# Editing a helical minibinder against a ketosteroid isomerase-like protein

The target is a ketosteroid isomerase-like protein from Actinomycetes. Its binding site is a face of β-sheet with the adjoining loops, where aromatic and aliphatic side chains lie among charged ones. The binder, 63 residues long, lays two helices and their connecting loop across it. Every structure here is a prediction, and every verdict on binding is computed from those structures rather than measured.

Target sequence: MIAPGNIATKTMTHGEAMVRRYYECVDNNDVEGLVALFQPDAVYRRPGYPAMVGHAEMAAFYRGGRKFSGGAHAFTAVLDTGTHVAVHGEFAGTLHGGTSMTLRFADFFEVGADGLFSRRDTYYFAPLG

Starting binder: SDEAIDFLLEELSDQKQYARSVFIKILNSPKIDEEEKKEAVEEFSELFENIDEIIEILRRIKS

Computed backbone of the complex, before any changes:
């Protein structure tokens, strides 16, 4: 008789677990936890901006560049091919002045052979200006 | 300037191509069921339309 696995763990892949941990770190302002998910030379891109490479550049952005005092990510899709994870969702955030806003986003993560992110590209559905 | 717009067009084109390559991997993945693929087409197709709209706007500004 073969007992089934733990139903509470569902069928979440490594890539999906890493991505959900990433957004958890962002939402909790856990910058050290966030960069630890990435390879030391990982590439982080946003449309219209120079790429950020490595932990120091990513950490500086999250410590000095974020305009949100808090927020939460919600997902409508998290799709893992084994090497890439695509995410579609909404971010509901609060600006430092207290104003609330919602952004639709799509993110693509590349997972390296060591199980850490080698690349993350983010895309917005709203106009940039 | 036209040079600045050309640079942005190149950046957007590269990022669109990368996003498309990942999306094709999703559609061909045996690890993603057909219902998830159908939902992905609906949700991510708008991404490519939004990028194309921005590219078109930039081309109009250049001309």
């Amino acid at each position: 008789m073969i007992a089934p696995g733990n139903i509470a763990t569902k069928t979440m892949t490594h890539g999906e677990a890493m991505v959900r941990r990433y957004y958890e770190c962002v939402d909790n302002n856990d910058v050290e936890g966030l960069v630890a998910l990435f390879q030391p030379d990982a590439v982080y891109r946003r449309p219209g901006y120079p790429a950020m490479v490595g932990h120091a550049e990513m950490a500086a952005f999250y410590r000095g560049g974020r305009k949100f005092s808090g927020g939460a990510h919600a997902f409508t899709a998290v799709l893992d091919t084994g090497t890439h994870v695509a995410v579609h969702g909404e971010f509901a955030g609060t600006l430092h002045g207290g104003t609330s806003m919602t952004l639709r986003f799509a993110d693509f993560f590349e997972v390296g052979a060591d199980g850490l992110f080698s690349r993350r590209d983010t895309y917005y559905f709203a106009p940039l200006g | 300037s036209d040079e600045a717009i050309d640079f942005l067009l190149e950046e957007l084109s590269d990022q669109k191509q990368y996003a498309r390559s990942v999306f094709i991997k999703i559609l061909n993945s045996p690890k993603i069921d057909e219902e998830e693929k159908k939902e992905a087409v609906e949700e991510f197709s708008e991404l490519f339309e939004n990028i194309d709209e921005i590219i078109e706007i930039l081309r109009r500004i250049k001309s």

Each mutant is made from, and compared with, the baseline, meaning the best design so far. Edits always refer to the binder.

## Mutant 1: K31R

Lys31, in the binder's loop, only grazes the target's Asp80, Thr81 and Gly82. With K31R, the predicted hold on the target is essentially unchanged. The arginine settles against Thr81 and Gly82, but this contact at the rim seems to add little, and the baseline stays.

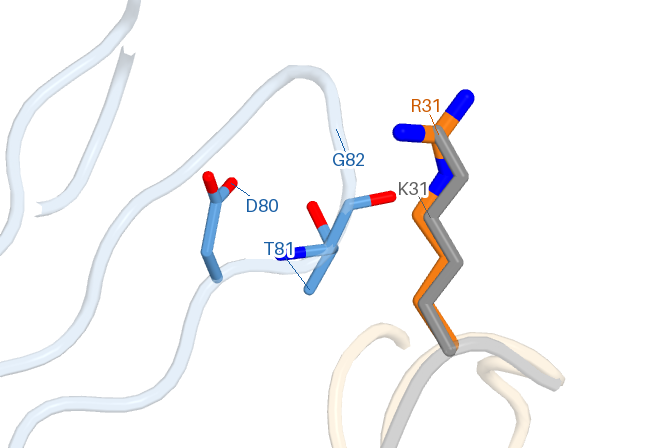
K31R beside the target's Asp80, Thr81 and Gly82, with the old side chain in gray, the new one in orange and target residues in blue. Throughout, dashed lines are the polar contacts of just the one model drawn; the description keeps to bonds found in a majority of the models.

## Mutant 2: K31F, I32Y, A40S, E43G

Besides Lys31, this changes Ile32, which rests on the target's Leu79 and Asp80; Ala40, which skims Leu79; and Glu43, which lies against the target's His88. Predicted binding worsens sharply, and the edits are dropped. The binder can no longer be placed reliably. Aromatics may crowd the loop and glycine may weaken the second helix, but no single edit can be blamed.

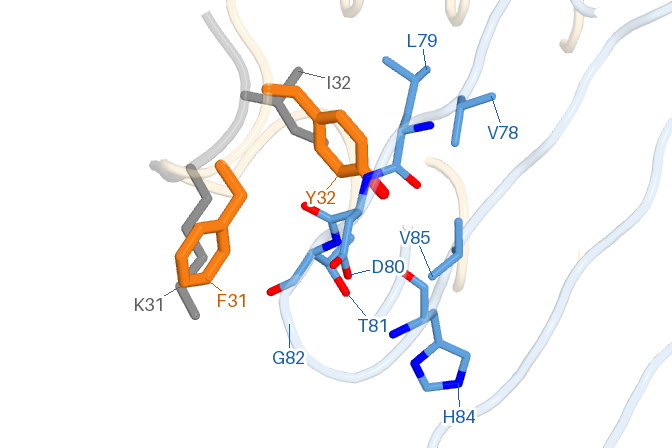
I32Y and K31F, laid onto the earlier design's pose, near the target's Leu79, Asp80, Thr81 and Gly82.

## Mutant 3: L47K

Leu47, on the binder's second helix, sits against the target's Phe108, Tyr123 and Phe125. L47K is predicted to lower affinity and is not kept. No dependable pose emerges, probably because burying a charge among aromatic rings costs the lysine its water without supplying a partner.

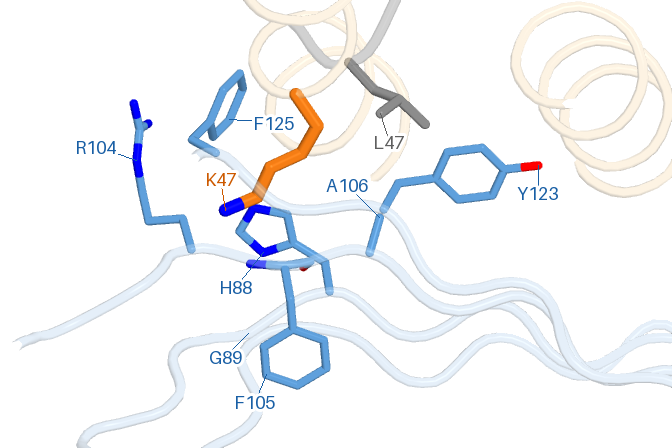
L47K among the target's His88, Arg104, Ala106, Tyr123 and Phe125.

## Mutant 4: I51M

One turn further along, the binder's Ile51 leans on the target's Tyr123. The I51M change does not appreciably alter predicted affinity. Methionine meets the same ring, so either hydrophobic side chain appears to serve. Ile51 stays.

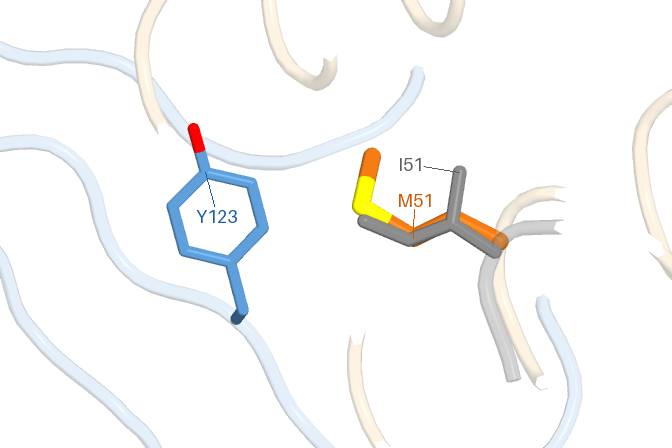
I51M next to the target's Tyr123.

## Mutant 5: E36D

The binder's Glu36, early in the second helix, lies against the target's Leu79. E36D leaves modelled binding much as it is. The shorter aspartate hardly reaches Leu79, while elsewhere the binder's Phe7 and Leu47 pick up the target's Tyr49 and Ala106, respectively. The glutamate's contact seems dispensable, but the baseline stands.

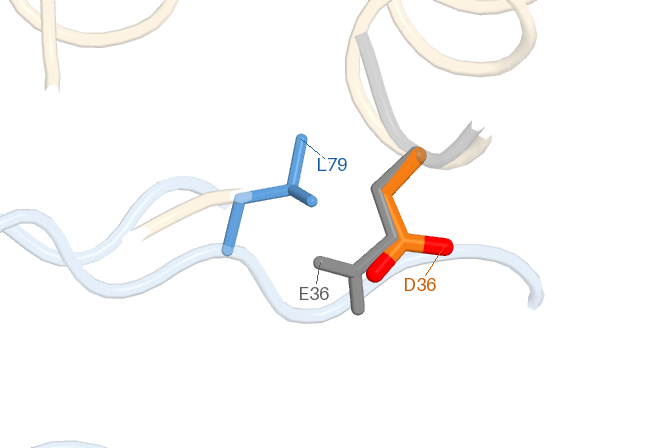
E36D next to the target's Leu79.

## Mutant 6: E11Q, Q15K, Y18H, E46D

The binder's Glu11 and Glu46 form salt bridges with the target's Arg45 and Arg104, respectively. Gln15 touches the target's Arg45, Pro47 and Tyr123, with a backbone hydrogen bond to the last. Tyr18 hydrogen-bonds to the target's Glu110 and covers Arg119 and Asp121.

With these edits, the predicted hold loosens, and the set is discarded. The pose becomes uncertain. A lysine near Arg45 could be repelled, and the smaller residues at 18 and 46 could fall short of their partners, but the effects cannot be separated.

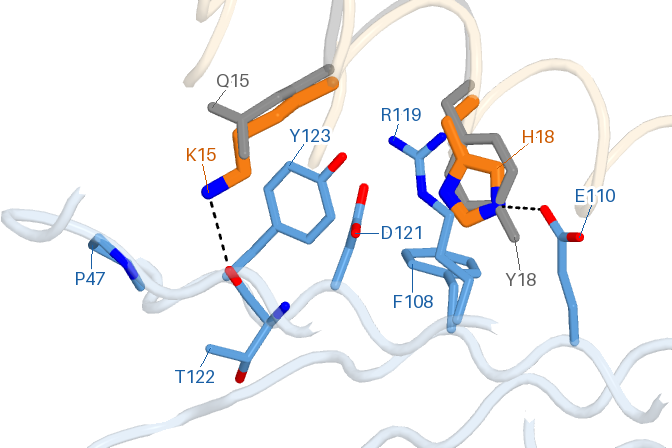
Q15K and Y18H near the target's Pro47, Phe108, Glu110, Arg119, Asp121 and Tyr123.

## Mutant 7: Q15L

Here the binder's Gln15, lying against the target's Arg45, Pro47 and Tyr123, changes alone. Predicted binding improves, and Q15L enters the baseline.

Leucine keeps Pro47 and Tyr123 but gives up Arg45 and the hydrogen bond. The first helix's contacts shift too: Leu12 joins it on the same two rings, and Asp14 pairs with the target's Arg45. Meanwhile the binder's Tyr18, Ala19 and Ile26 lose their links to the target's Glu110, Tyr123 and Ala86, respectively. Proline and tyrosine rings offer a largely nonpolar surface, which likely suits leucine better than an amide.

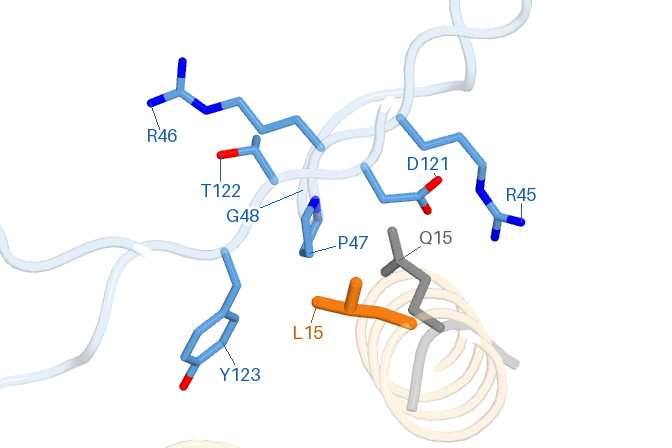
Q15L with the target's Arg45, Pro47, Asp121 and Tyr123.

## Mutant 8: E11Q

The binder's Glu11 still forms its salt bridge with the target's Arg45. E11Q is predicted to enhance affinity greatly, and it is carried forward.

Gln11 lies against the target's Pro47 and hydrogen-bonds to the backbone of Gly48 and Tyr49. Both Glu11's and Asp14's salt bridges to Arg45 disappear. An amide can donate hydrogen bonds as well as accept them, and fitting the loop's backbone is apparently worth more than these ion pairs. The same edit was part of mutant 6, where the accompanying edits or the absence of Leu15 presumably hid its value.

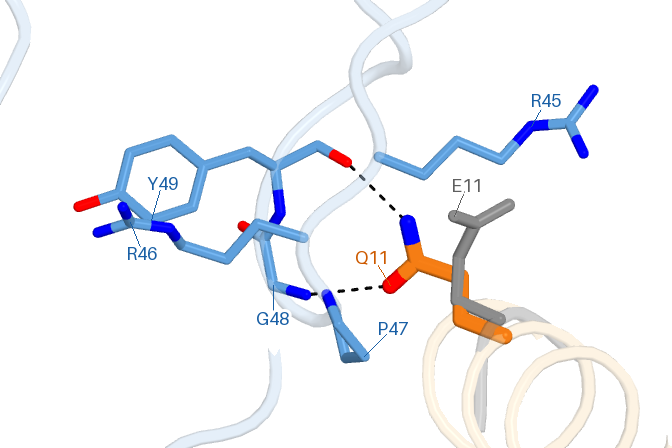
E11Q beside the target's Arg45, Pro47, Gly48 and Tyr49.

## Mutant 9: I54E

Late in the second helix, the binder's Ile54 touches the target's Ala126. The I54E change leaves predicted affinity about level and is not adopted here. Glutamate hydrogen-bonds to the target's Tyr123, and the binder's Asn50 gains a backbone hydrogen bond to that residue. However, Asn50 loses its bond to Ala126 and the binder's Glu53 leaves the target's Leu128, so gains and losses may cancel.

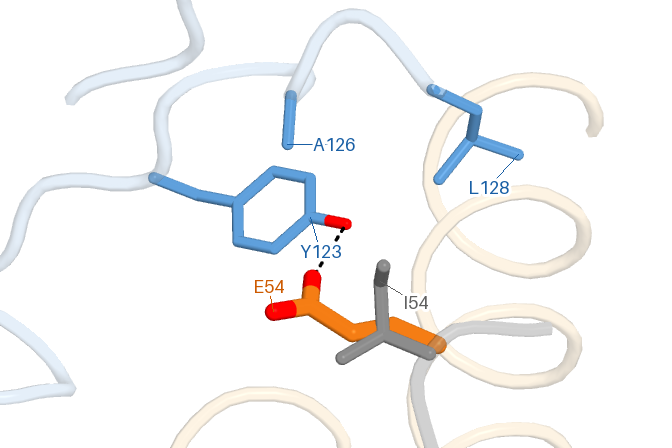
I54E with the target's Tyr123, Ala126 and Leu128.

## Mutant 10: E43V, L47F, N50H, I54E

All of these lie on the second helix. In the baseline, Glu43 hydrogen-bonds to the target's Thr76 and touches His88, while Leu47 meets Ala106, Phe108, Tyr123 and Phe125. Asn50 rests on Tyr123 and Phe125, hydrogen-bonding to Tyr123 and the backbone of Ala126. Ile54 touches Ala126.

Together the edits strengthen predicted binding, and all four join the baseline.

Val43 contacts the target's Ala77 and His88, with a backbone hydrogen bond to the histidine. Phe47 occupies the same aromatic patch as leucine, perhaps more fully. His50 keeps the asparagine's contacts and adds the target's Leu128, which the binder's Glu54 and Ile57 also reach. Glu54 again bonds to Tyr123, and the binder's Glu39 gains Ala77. Broader coverage of the site plausibly explains the gain. I54E was neutral alone, and none of the others is isolated.

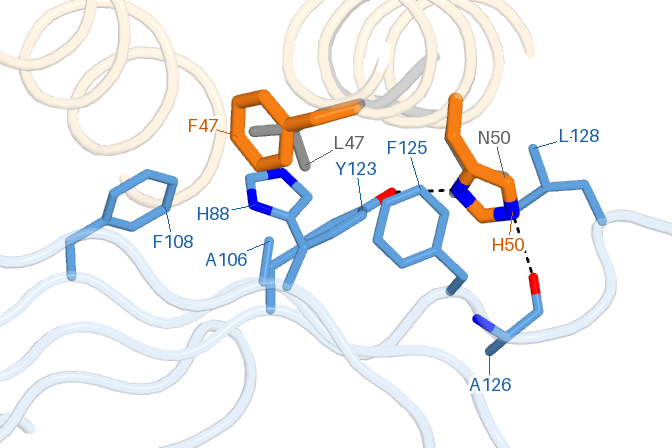
L47F and N50H against the target's Ala106, Phe108, Tyr123, Phe125, Ala126 and Leu128.

## Mutant 11: A4E, L27Q, K31N, V43L

The binder's Ala4 and Leu27 make no lasting contact with the target. Lys31 brushes the target's Asp80 to Gly82, and Val43 meets Ala77 and His88. With these edits, the predicted hold stays about the same, as does the baseline.

Glu4 and Gln27 remain out of contact, and Asn31 hydrogen-bonds to the backbone of the target's Thr81. Leu43 keeps His88 but trades Ala77 and the backbone hydrogen bond for Thr76. These look like even exchanges.

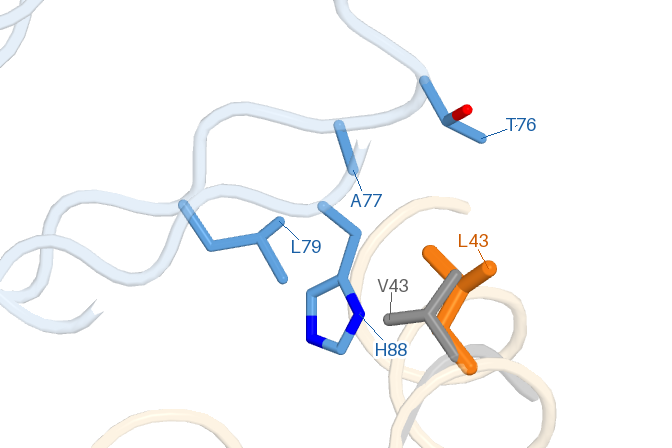
V43L near the target's Thr76, Ala77, Leu79 and His88.

## Mutant 12: V43F

Now the binder's Val43, against the target's Ala77 and His88, changes alone. Predicted binding holds, and valine is retained. The phenylalanine reaches across the target's Ala86, Val87, His88, Ala106 and Phe108, while the binder's Phe44 loses His88. The new ring may largely duplicate the coverage its neighbours already provide.

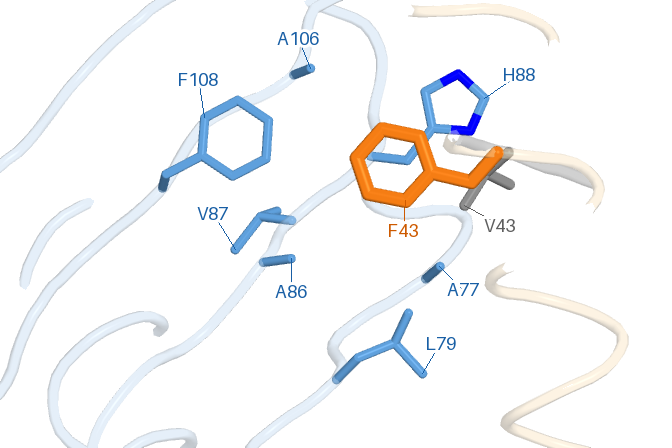
V43F over the target's Ala86, Val87, His88, Ala106 and Phe108.

## Mutant 13: I26V, E36M, H50N, E53K

The binder's Ile26 touches the target's Leu79 and Thr81, Glu36 touches Leu79, and Glu53 touches Leu128. His50 spans the target's Tyr123, Phe125, Ala126 and Leu128. This mutant is predicted to preserve affinity and does not replace the baseline.

Val26, Met36 and Lys53 keep their predecessors' partners. Asn50 retains the hydrogen bonds, though it and Glu54 lose Leu128, while the binder's Ala40 and Phe44 gain Leu79. Histidine therefore seems optional at 50, unless the other edits compensate.

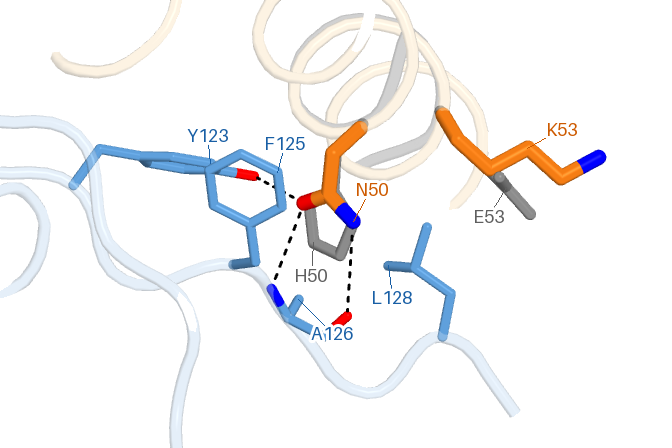
H50N and E53K near the target's Tyr123, Phe125, Ala126 and Leu128.

## Mutant 14: K31Q

The binder's Lys31 remains at the fringe of the target's Asp80, Thr81 and Gly82. The K31Q change makes no real difference to predicted affinity, so lysine stays. Like asparagine, glutamine hydrogen-bonds to the backbone of Thr81. An exposed bond here probably gains little over one made with water.

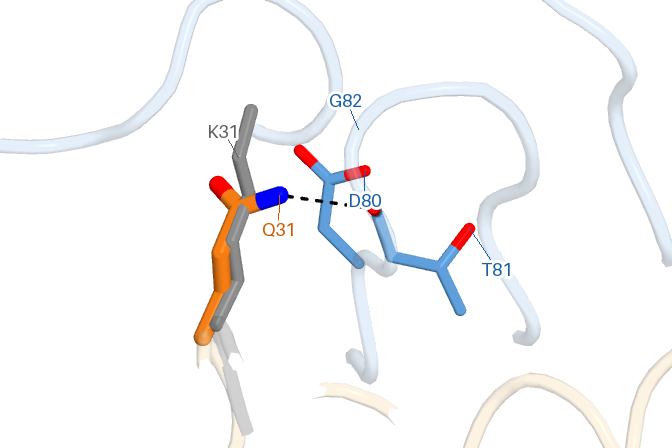
K31Q beside the target's Asp80, Thr81 and Gly82.

## Mutant 15: A40V

The binder's Ala40 only just meets the target's Leu79. A40V weakens predicted binding severely and is rejected.

Valine makes fuller contact with Leu79, and the binder's Glu46 gains the target's Phe125. But the binder's Val43 loses Ala77 and its hydrogen bond to His88, and Glu53 loses Leu128. The branched side chain may wedge the helix out of position, and it also favors helix less than alanine does. Similar contacts were lost harmlessly in other mutants, so they do not explain the size of the drop.

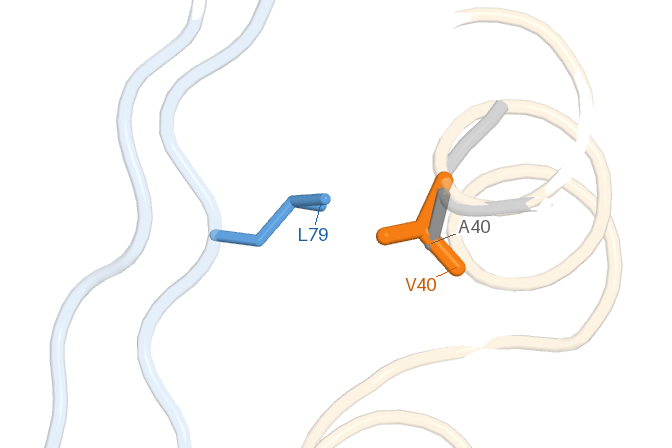
A40V next to the target's Leu79.

## Mutant 16: V22M, E36R, E39D, F47Y

The binder's Val22 rests on the target's His84 and Phe108, Glu36 on Leu79, and Glu39 on Ala77. Phe47 sits among the target's Ala106, Phe108, Tyr123 and Phe125. With these edits, the predicted hold loosens, and none is kept.

Met22 and Tyr47 retain the same partners. Arg36 leaves Leu79 for a salt bridge with the target's Glu16, and Asp39 falls out of contact. The binder's Ile26, Val43 and His50 also each lose some contact. Burying the tyrosine hydroxyl could be costly, as the lysine's charge seemed to be, but the other edits may be responsible.

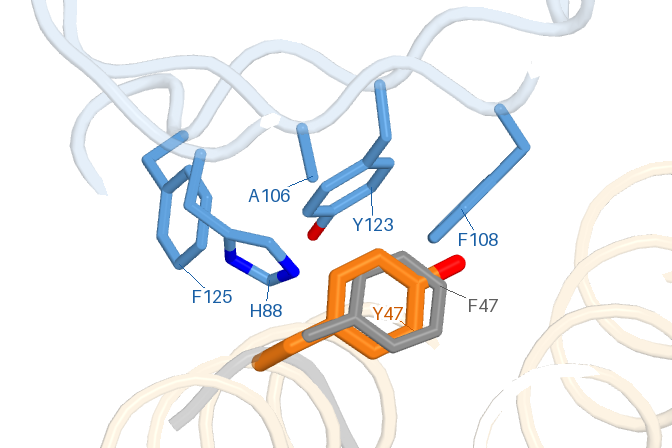
F47Y among the target's His88, Ala106, Phe108, Tyr123 and Phe125.

## The final design

The best design is mutant 10, carrying E11Q, Q15L, E43V, L47F, N50H and I54E. Its interface is modelled with confidence, and it is predicted to bind far better than the starting binder.

Final binder: SDEAIDFLLEQLSDLKQYARSVFIKILNSPKIDEEEKKEAVEVFSEFFEHIDEEIEILRRIKS

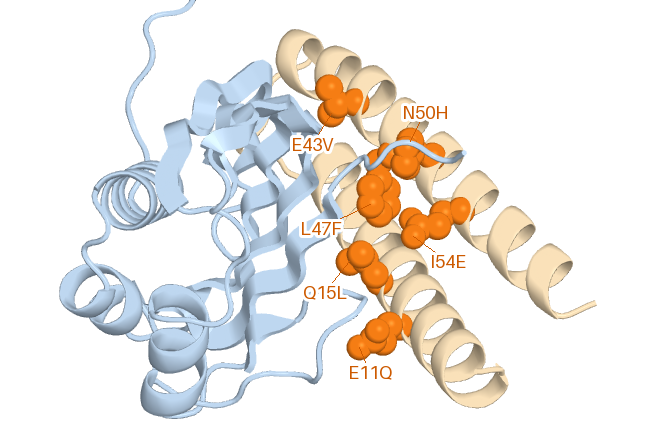
The whole final complex, with the target in pale blue, the binder in pale orange and side chains that differ from the start as orange spheres.

## What this target wants from a binder

On the binder's first helix, the predictions favor a neutral amide at 11, bonding to the backbone of the target's Gly48 and Tyr49, and leucine at 15, against Pro47 and Tyr123. These are the clearest individual gains. The binder's Leu12, Tyr18 and Val22 extend the interface from Pro47 across Phe108 to His84, though none was tested alone.

On the second helix, they favor leucine or phenylalanine at 47, beside Phe44, covering the target's patch of Phe108, Tyr123 and Phe125. Position 43 accepts hydrophobic residues from valine to phenylalanine near the target's His88, and 51 takes isoleucine or methionine. At 50, histidine or asparagine can bond to the target's Tyr123 and Ala126. Position 40 is best left as alanine, whereas 31 tolerates several polar side chains.

The predictions argue against a positive charge at 47, branched bulk at 40, and keeping an acid at 11 merely for its salt bridge to the target's Arg45. Added contacts at the rim, on their own, bring little predicted benefit.